User: What surface does this minibinder cover on its target, an amidase from Mycobacterium?

Target, possibly a single domain: MTVGSGASGMPGMPGMSGMPSAPGPTSGPASATGSPAAAAGDQVTIDNFAFAPATLTVKAGTTVTWTNRDEEPHTVAASDGSFHSPGMGTGATYSHAFPTAGKFDYVCSIHPMMHGTVVVTG

Starting binder: SRLEELLKKNPDWKEDAKEIIKEFHKKFKAEFIKETGSTDSKDYYRYIMERREEFQEAVYEELIKRRRAN

The predicted pose of the binder on its target:
């Protein structure tokens, strides 16, 4: 009788409680320090009647998420008509996937002085 | 809209426009509640979307009025 390593799938499992299905590290090291408009690379905040950042650059295939922090409702409406959020109340989010490279200007359709751009690189 | 074009020509009026917009949302919301009895925010979003041209024109006219008074 060999009391083998097959008793319970190797009881000598050192340090494996945190790692069995963890995805690899996702670090993207090139970030500018001290930027006050440093939203996450795929998120835009709507605050004080402005989109922040006003210009967001992402790679093709990225889903961008807008979050409204104003008391007033806002929309995200592409100038070329390719996407239009519903009315977004305080705390609401809207997401849109950008599969194809291009430059996508958008506005709030309620407050048309509010402008933003998503630049999608290939 | 006339409001968008006005603010393009007068970017330093943007803060006044924001103040007026906030005031007009209070006014439009009060009328919405009075007319419908609803306080549901989603109903207000639909109400304002249907009236966005009226809203924008009201803001434009008020901004012009305030700039003329100064």
């Amino acid at each position: 009788m060999t009391v083998g390593s097959g008793a319970s799938g190797m009881p000598g499992m050192p340090g494996m409680s945190g790692m069995p299905s963890a995805p690899g590290p996702t670090s993207g090291p090139a970030s500018a320090t001290g930027s006050p408009a440093a939203a996450a690379g795929d998120q835009v905040t709507i605050d004080n009647f402005a989109f922040a950042p006003a210009t967001l650059t992402v790679k093709a295939g990225t889903t961008v998420t807008w979050t409204n922090r104003d008391e007033e409702p806002h929309t995200v409406a592409a100038s070329d008509g390719s996407f239009h959020s519903p009315g977004m109340g305080t705390g609401a989010t809207y997401s849109h996937a950008f599969p194809t490279a291009g430059k996508f200007d958008y506005v709030c359709s309620i407050h048309p002085m509010m402008h933003g751009t998503v630049v999608v690189t290939g | 809209s006339r409001l968008e074009e006005l603010l393009k020509k007068n970017p330093d009026w943007k803060e006044d426009a924001k103040e007026i917009i906030k005031e007009f949302h209070k006014k439009f919301k009060a009328e919405f509640i009075k007319e419908t009895g609803s306080t549901d925010s989603k109903d207000y979003y639909r109400y304002i979307m249907e009236r966005r041209e009226e809203f924008q024109e009201a803001v434009y006219e008020e901004l012009i009025k305030r700039r003329r008074a100064n």

Reply: It covers mostly loops. The target's Phe49, Ile110, Pro112 and Met113 offer nonpolar surface, with Asn48, Ser109 and His111 available for hydrogen bonds. Binder helix 1 lies against Pro112 and Met113, helix 2 crosses Phe49 and His111, and helix 3 spans Pro73, Gly87 and Ile110. All structures and binding effects here are computed, with no experimental test.

User: Each variant is compared with the reference, the best design so far. What do S1R and L7M do?

Reply: They are predicted to impair binding sharply. Binder Ser1 only grazes target Pro112, and arginine finds no steady partner. Met7 rests on target Met113 as Leu7 does. Branched leucine may fit better than flexible methionine, but the contacts hardly explain so large an effect.

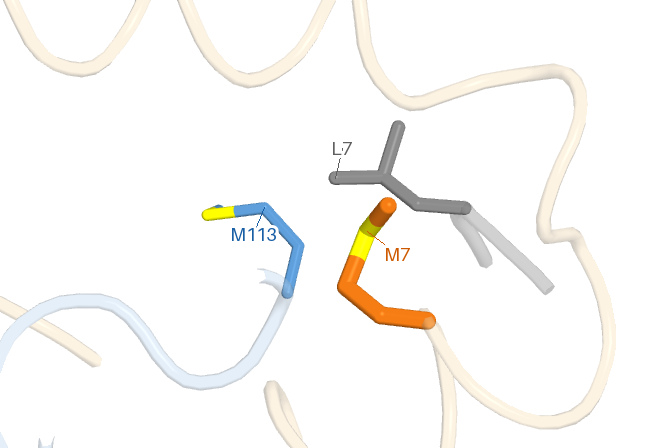
L7M beside target Met113, with the old side chain in gray, the new in orange and target residues in blue. Throughout, dashed lines are the polar contacts of just the one model drawn; the text follows the consensus of the predictions, so the two can differ.

User: What about E4R with K22E?

Reply: This pair is predicted to impair binding. Binder positions 4 and 22 still touch target Pro112 and Phe49, respectively, but Glu22 brings a negative charge close to target Glu72. Repulsion is a plausible cause, though Arg4 could contribute.

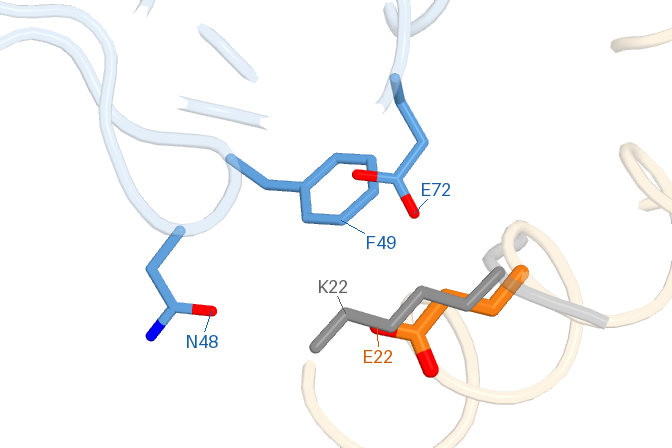
K22E with target Asn48, Phe49 and Glu72.

User: And E4M with Y45Q?

Reply: Binding is predicted to improve, making this the reference. Binder Met4 replaces a charged side chain with a nonpolar one against target Pro112. Binder Tyr45 spans target Pro73, Gly87 and Gly89, whereas the smaller glutamine touches only Gly87, and binder Arg52 now reaches target Ser109. Either substitution could be responsible.

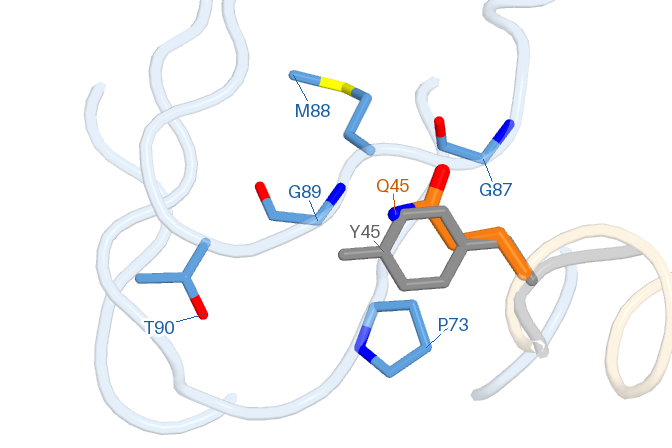
Y45Q with target Pro73 and the Gly87 to Thr90 stretch.

User: How do K22R and R52I fare?

Reply: Predicted binding is essentially unchanged, so neither is kept. Binder Arg22 preserves lysine's contact with target Phe49 and adds a hydrogen bond to target Asn48. Binder Ile52 extends from target Ser109 to Ile110, but binder Ile48 loses touch with Ile110, so gains and losses may cancel.

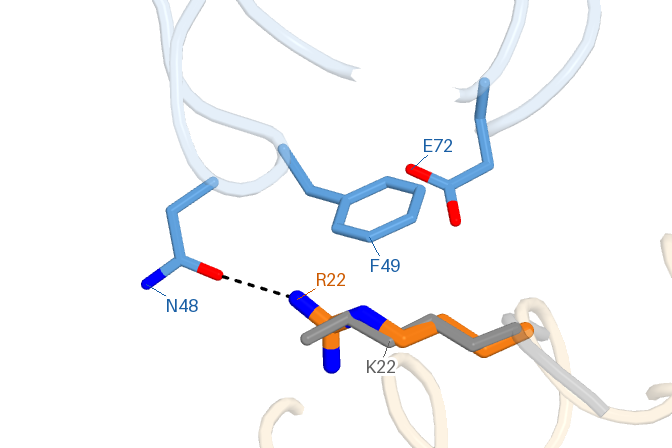
K22R near target Asn48, Phe49 and Glu72.

User: Suppose K22R comes with R52E.

Reply: That combination is predicted to improve binding and becomes the reference. Binder Arg22 again bonds to target Asn48. Binder Glu52 lies against target Ser109 and Ile110 and hydrogen-bonds to the serine, while binder Met49 gains target Pro86. Only position 52 differs from the previous variant, so glutamate is favored over isoleucine, probably because it can accept a hydrogen bond.

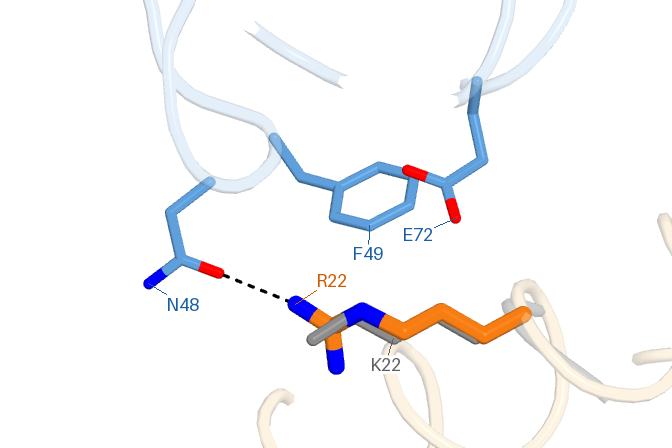
K22R alongside target Asn48, Phe49 and Glu72.

User: What happens with E19V and Q45F?

Reply: They are predicted to impair binding severely. Binder position 19 has no steady target contact with either side chain. Phe45 spreads beyond target Gly87 onto Pro73, Thr75, Pro86 and Ile110. Meanwhile, binder Met49 loses Thr75 and Pro86, and binder Glu52 loses its bond to target Ser109. The ring may disturb its neighbors, at a cost that a new salt bridge from binder Arg22 to target Glu72 does not offset.

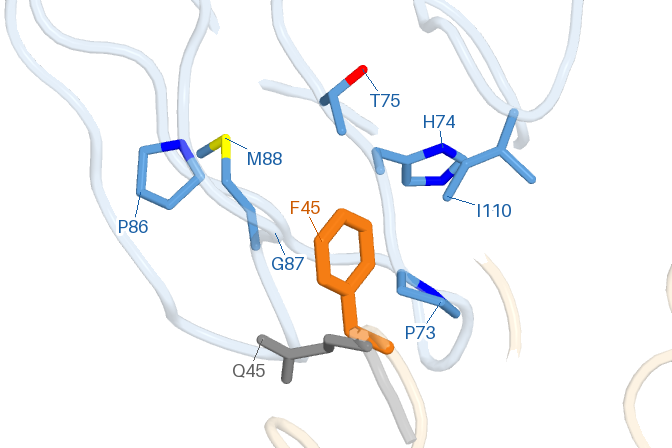
Q45F among target Pro73, Thr75, Pro86, Gly87 and Ile110.

User: And S41A with Q45F?

Reply: Again, the pair is predicted to impair binding greatly. Neither Ser41 nor Ala41 in the binder holds a target contact. Here Phe45 touches only target Gly87, yet binder Met49 still leaves target Thr75 and Pro86, and binder Ile48 leaves target Ile110. The ring may unsettle helix 3 even without taking over those sites.

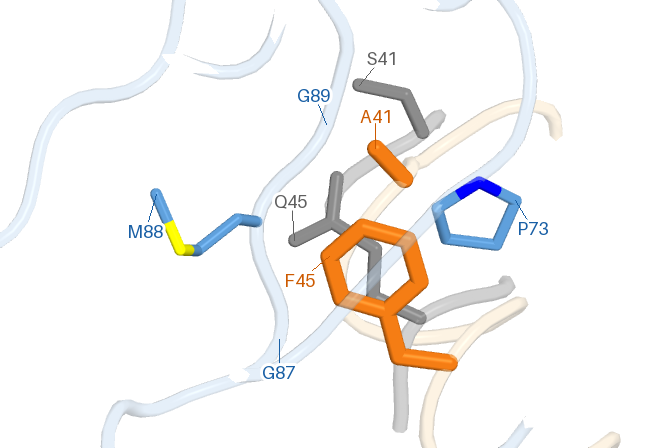
Q45F and S41A, with target Pro73 and Gly87 to Gly89.

User: What does I21M do alongside Q45F?

Reply: Together they are predicted to impair binding markedly. Binder Met21 keeps isoleucine's target partners, Phe49, His111 and Met113, but the binder shifts position. Phe45 extends to target Thr75 and Ile110, while binder Ile48 and Met49 lose the same contacts as in the previous variant.

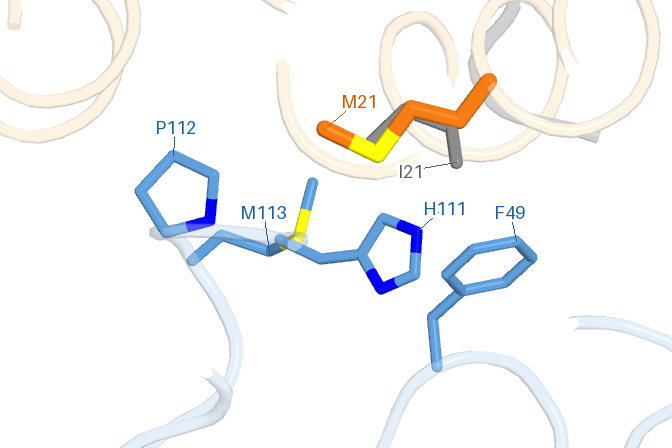
I21M with target Phe49 and His111 to Met113, the old binder overlaid on the new pose.

User: How about M4A with Q45F?

Reply: This too is predicted to impair binding heavily. Binder Ala4, though small, still meets target Pro112. Phe45 reaches target Thr75 and Ile110, binder Met49 loses target Thr75 and Pro86, and the bond from binder Glu52 to target Ser109 disappears. Q45F never appears alone, but the same Met49 losses with different accompanying substitutions make it the likely common cause.

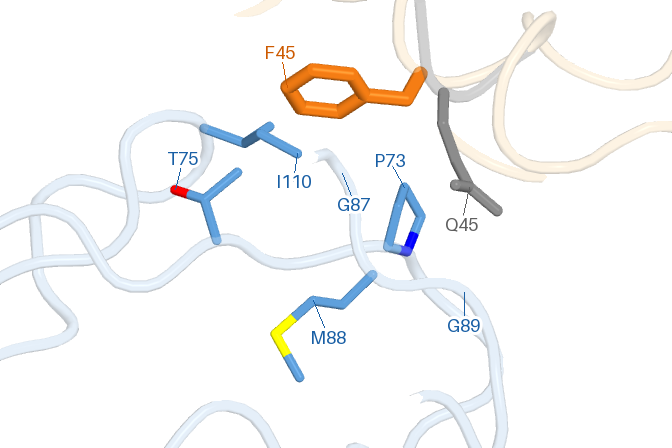
Q45F with target Pro73, Thr75, Gly87 to Gly89 and Ile110.

User: What follows from I21Q and F55R?

Reply: They are predicted to impair binding substantially. Binder Gln21 puts a polar amide into isoleucine's largely nonpolar site among target Phe49, His111 and Met113. Position 55 trades phenylalanine's contact with target Ile110 for a salt bridge to target Glu72. The binder shifts, breaking hydrogen bonds from its Lys18 to the target's Asn48 backbone and from its His25 to target His111. That bridge, and another from binder Lys29 to target Glu71, apparently cannot compensate.

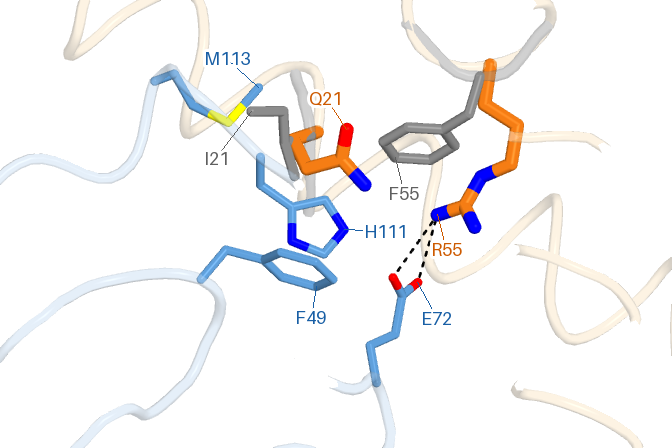
I21Q and F55R with target Phe49, Glu72, His111 and Met113, the old binder overlaid on the new pose.

User: And H25I with Q56I?

Reply: These are predicted to impair binding drastically, and the binder can no longer be placed reliably. In the reference, binder His25 lies against target Glu72 and Pro73 and bonds to His111, while binder Gln56 touches target Pro112 and bonds to the backbone of Ser109 and Ile110. Isoleucine side chains cannot form hydrogen bonds, so either or both substitutions may remove an anchor.

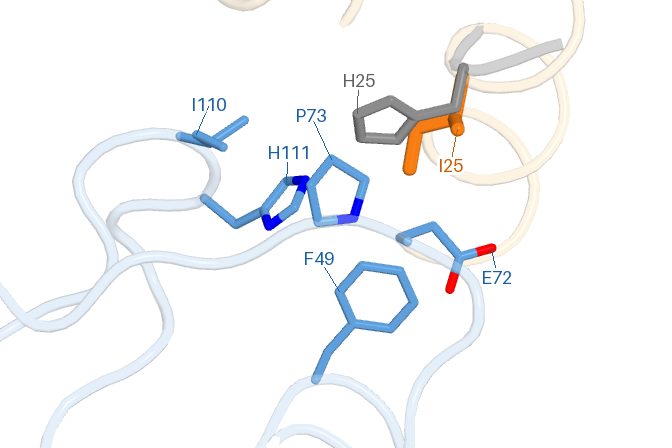
H25I with target Phe49, Glu72, Pro73, Ile110 and His111, the variant overlaid on the earlier pose.

User: What is the effect of L3N and M49L?

Reply: They are predicted to impair binding. Binder Leu49 keeps target Ile110 but misses Thr75 and Pro86, which the longer methionine reaches. Binder Asn3 gives up leucine's faint contact with target Met113, and binder Leu7 loses Met113 too. Either region could account for the decline.

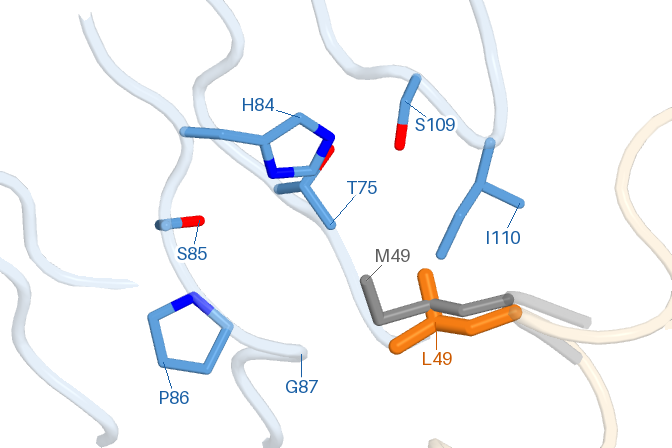
M49L with target Thr75, His84 to Gly87, Ser109 and Ile110.

User: How does M4E with I21M compare?

Reply: Binding is predicted to stay about the same, and the reference stands. Binder Glu4 still touches target Pro112, binder Met21 retains target Phe49, His111 and Met113, and binder Phe55 gains His111. Unless opposing effects cancel, both positions tolerate these substitutions. That hints that Y45Q matters more than E4M in their shared improvement.

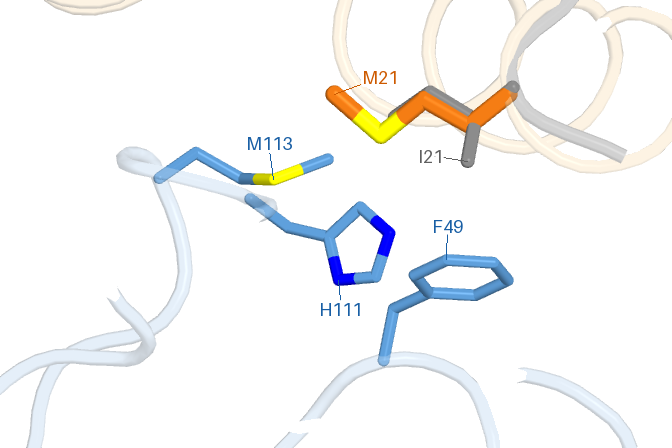
I21M against target Phe49, His111 and Met113.

User: What about L7K and E52A?

Reply: This variant is predicted to impair binding. Charged Lys7 in the binder loses leucine's contact with target Met113. Binder Ala52 only brushes target Ser109 and Ile110 and cannot make glutamate's hydrogen bond. Nearby, binder Met49 loses target Pro86, and Gln45 swaps target Gly87 for Pro73. Both substitutions plausibly cost something.

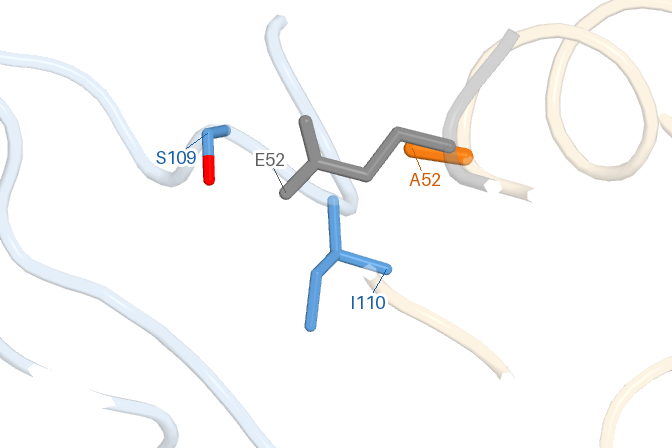
E52A beside target Ser109 and Ile110.

User: And L3Y with L7V?

Reply: The two are predicted to impair binding. Binder Tyr3 settles against target Pro112 and Met113, more contact than leucine makes there, but the shorter Val7 scarcely reaches Met113. Added contact at position 3 seems not to replace a good fit at position 7.

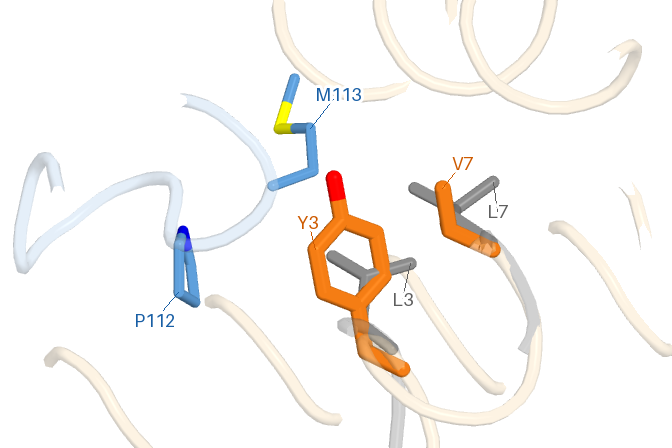
L3Y and L7V with target Pro112 and Met113.

User: What do K18D and I48V do?

Reply: They are predicted to impair binding strongly, leaving no dependable pose. In the reference, binder Lys18 lies along target Phe49 and bonds to the backbone of target Asn48. Aspartate is shorter and oppositely charged, so probably does neither. Valine also trims binder Ile48, which rests on target Ile110, and the two effects cannot be separated.

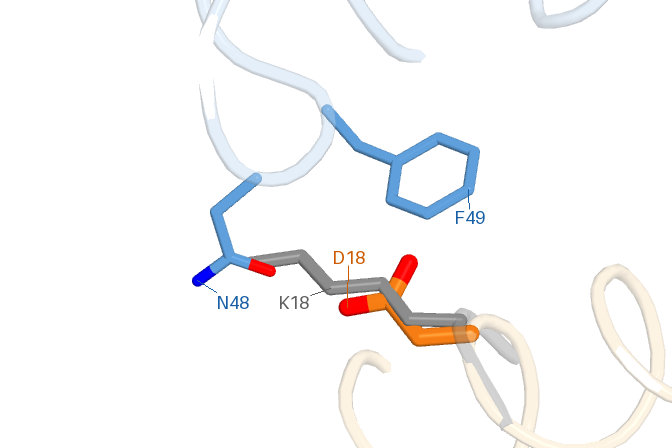
K18D near target Asn48 and Phe49, the variant overlaid on the earlier pose.

User: And K18M with F55S?

Reply: This pairing is predicted to impair binding by a wide margin. Binder Met18 still covers target Phe49, but lacks the amino group for bonding to target Asn48. Small, polar Ser55 loses phenylalanine's contact with target Ile110. Binder His25 also loses target Pro73 and its bond to His111, suggesting that the disruption spreads.

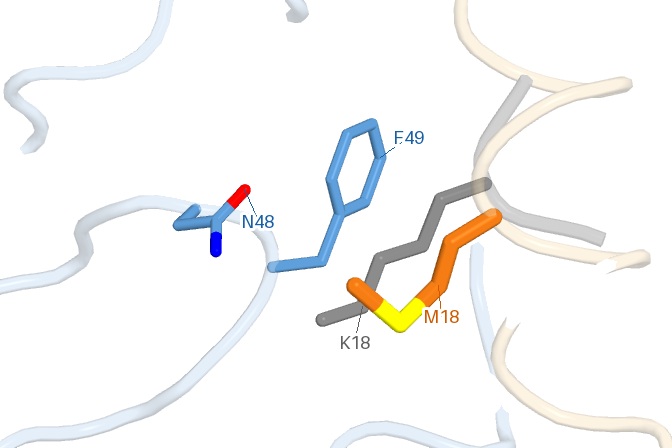
K18M next to target Asn48 and Phe49.

User: Which design is best overall, and what does this target want?

Reply: The best carries E4M, K22R, Y45Q and R52E. It is predicted to bind far better than the starting design, with a confidently modeled interface.

Its sequence is: SRLMELLKKNPDWKEDAKEIIREFHKKFKAEFIKETGSTDSKDYQRYIMEREEEFQEAVYEELIKRRRAN

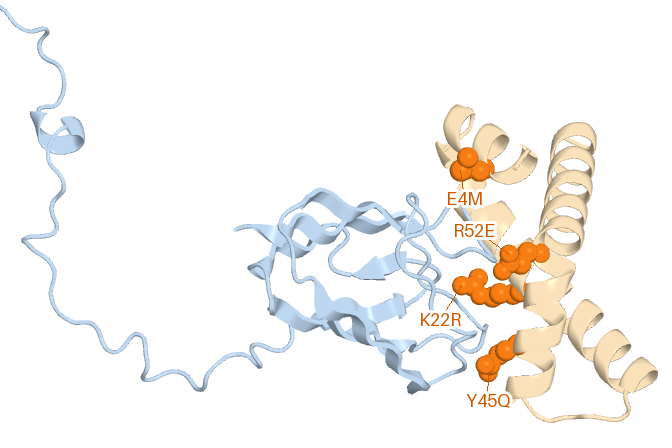
The final complex, with the target pale blue, the binder pale orange and side chains that differ from the start as orange spheres.

The predictions favor nonpolar side chains with enough reach: binder Leu7 on target Met113, isoleucine or methionine at 21 against target Phe49, and binder Ile48, Met49 and Phe55 around target Ile110, with Met49 extending to Thr75 and Pro86. Position 4 seems more permissive.

They also favor hydrogen-bonding side chains around that patch: binder Lys18 and Arg22 for target Asn48, His25 for target His111, Glu52 for target Ser109, and Gln56 for the target backbone at Ser109 and Ile110. Binder Gln45 appears to suit the spot beside target Gly87.

Because the substitutions come in pairs, individual roles remain inferences. The predictions argue against an aromatic ring at binder position 45, a negative charge at 22 near target Glu72, shorter or polar replacements at the main nonpolar contacts, and giving up those hydrogen bonds.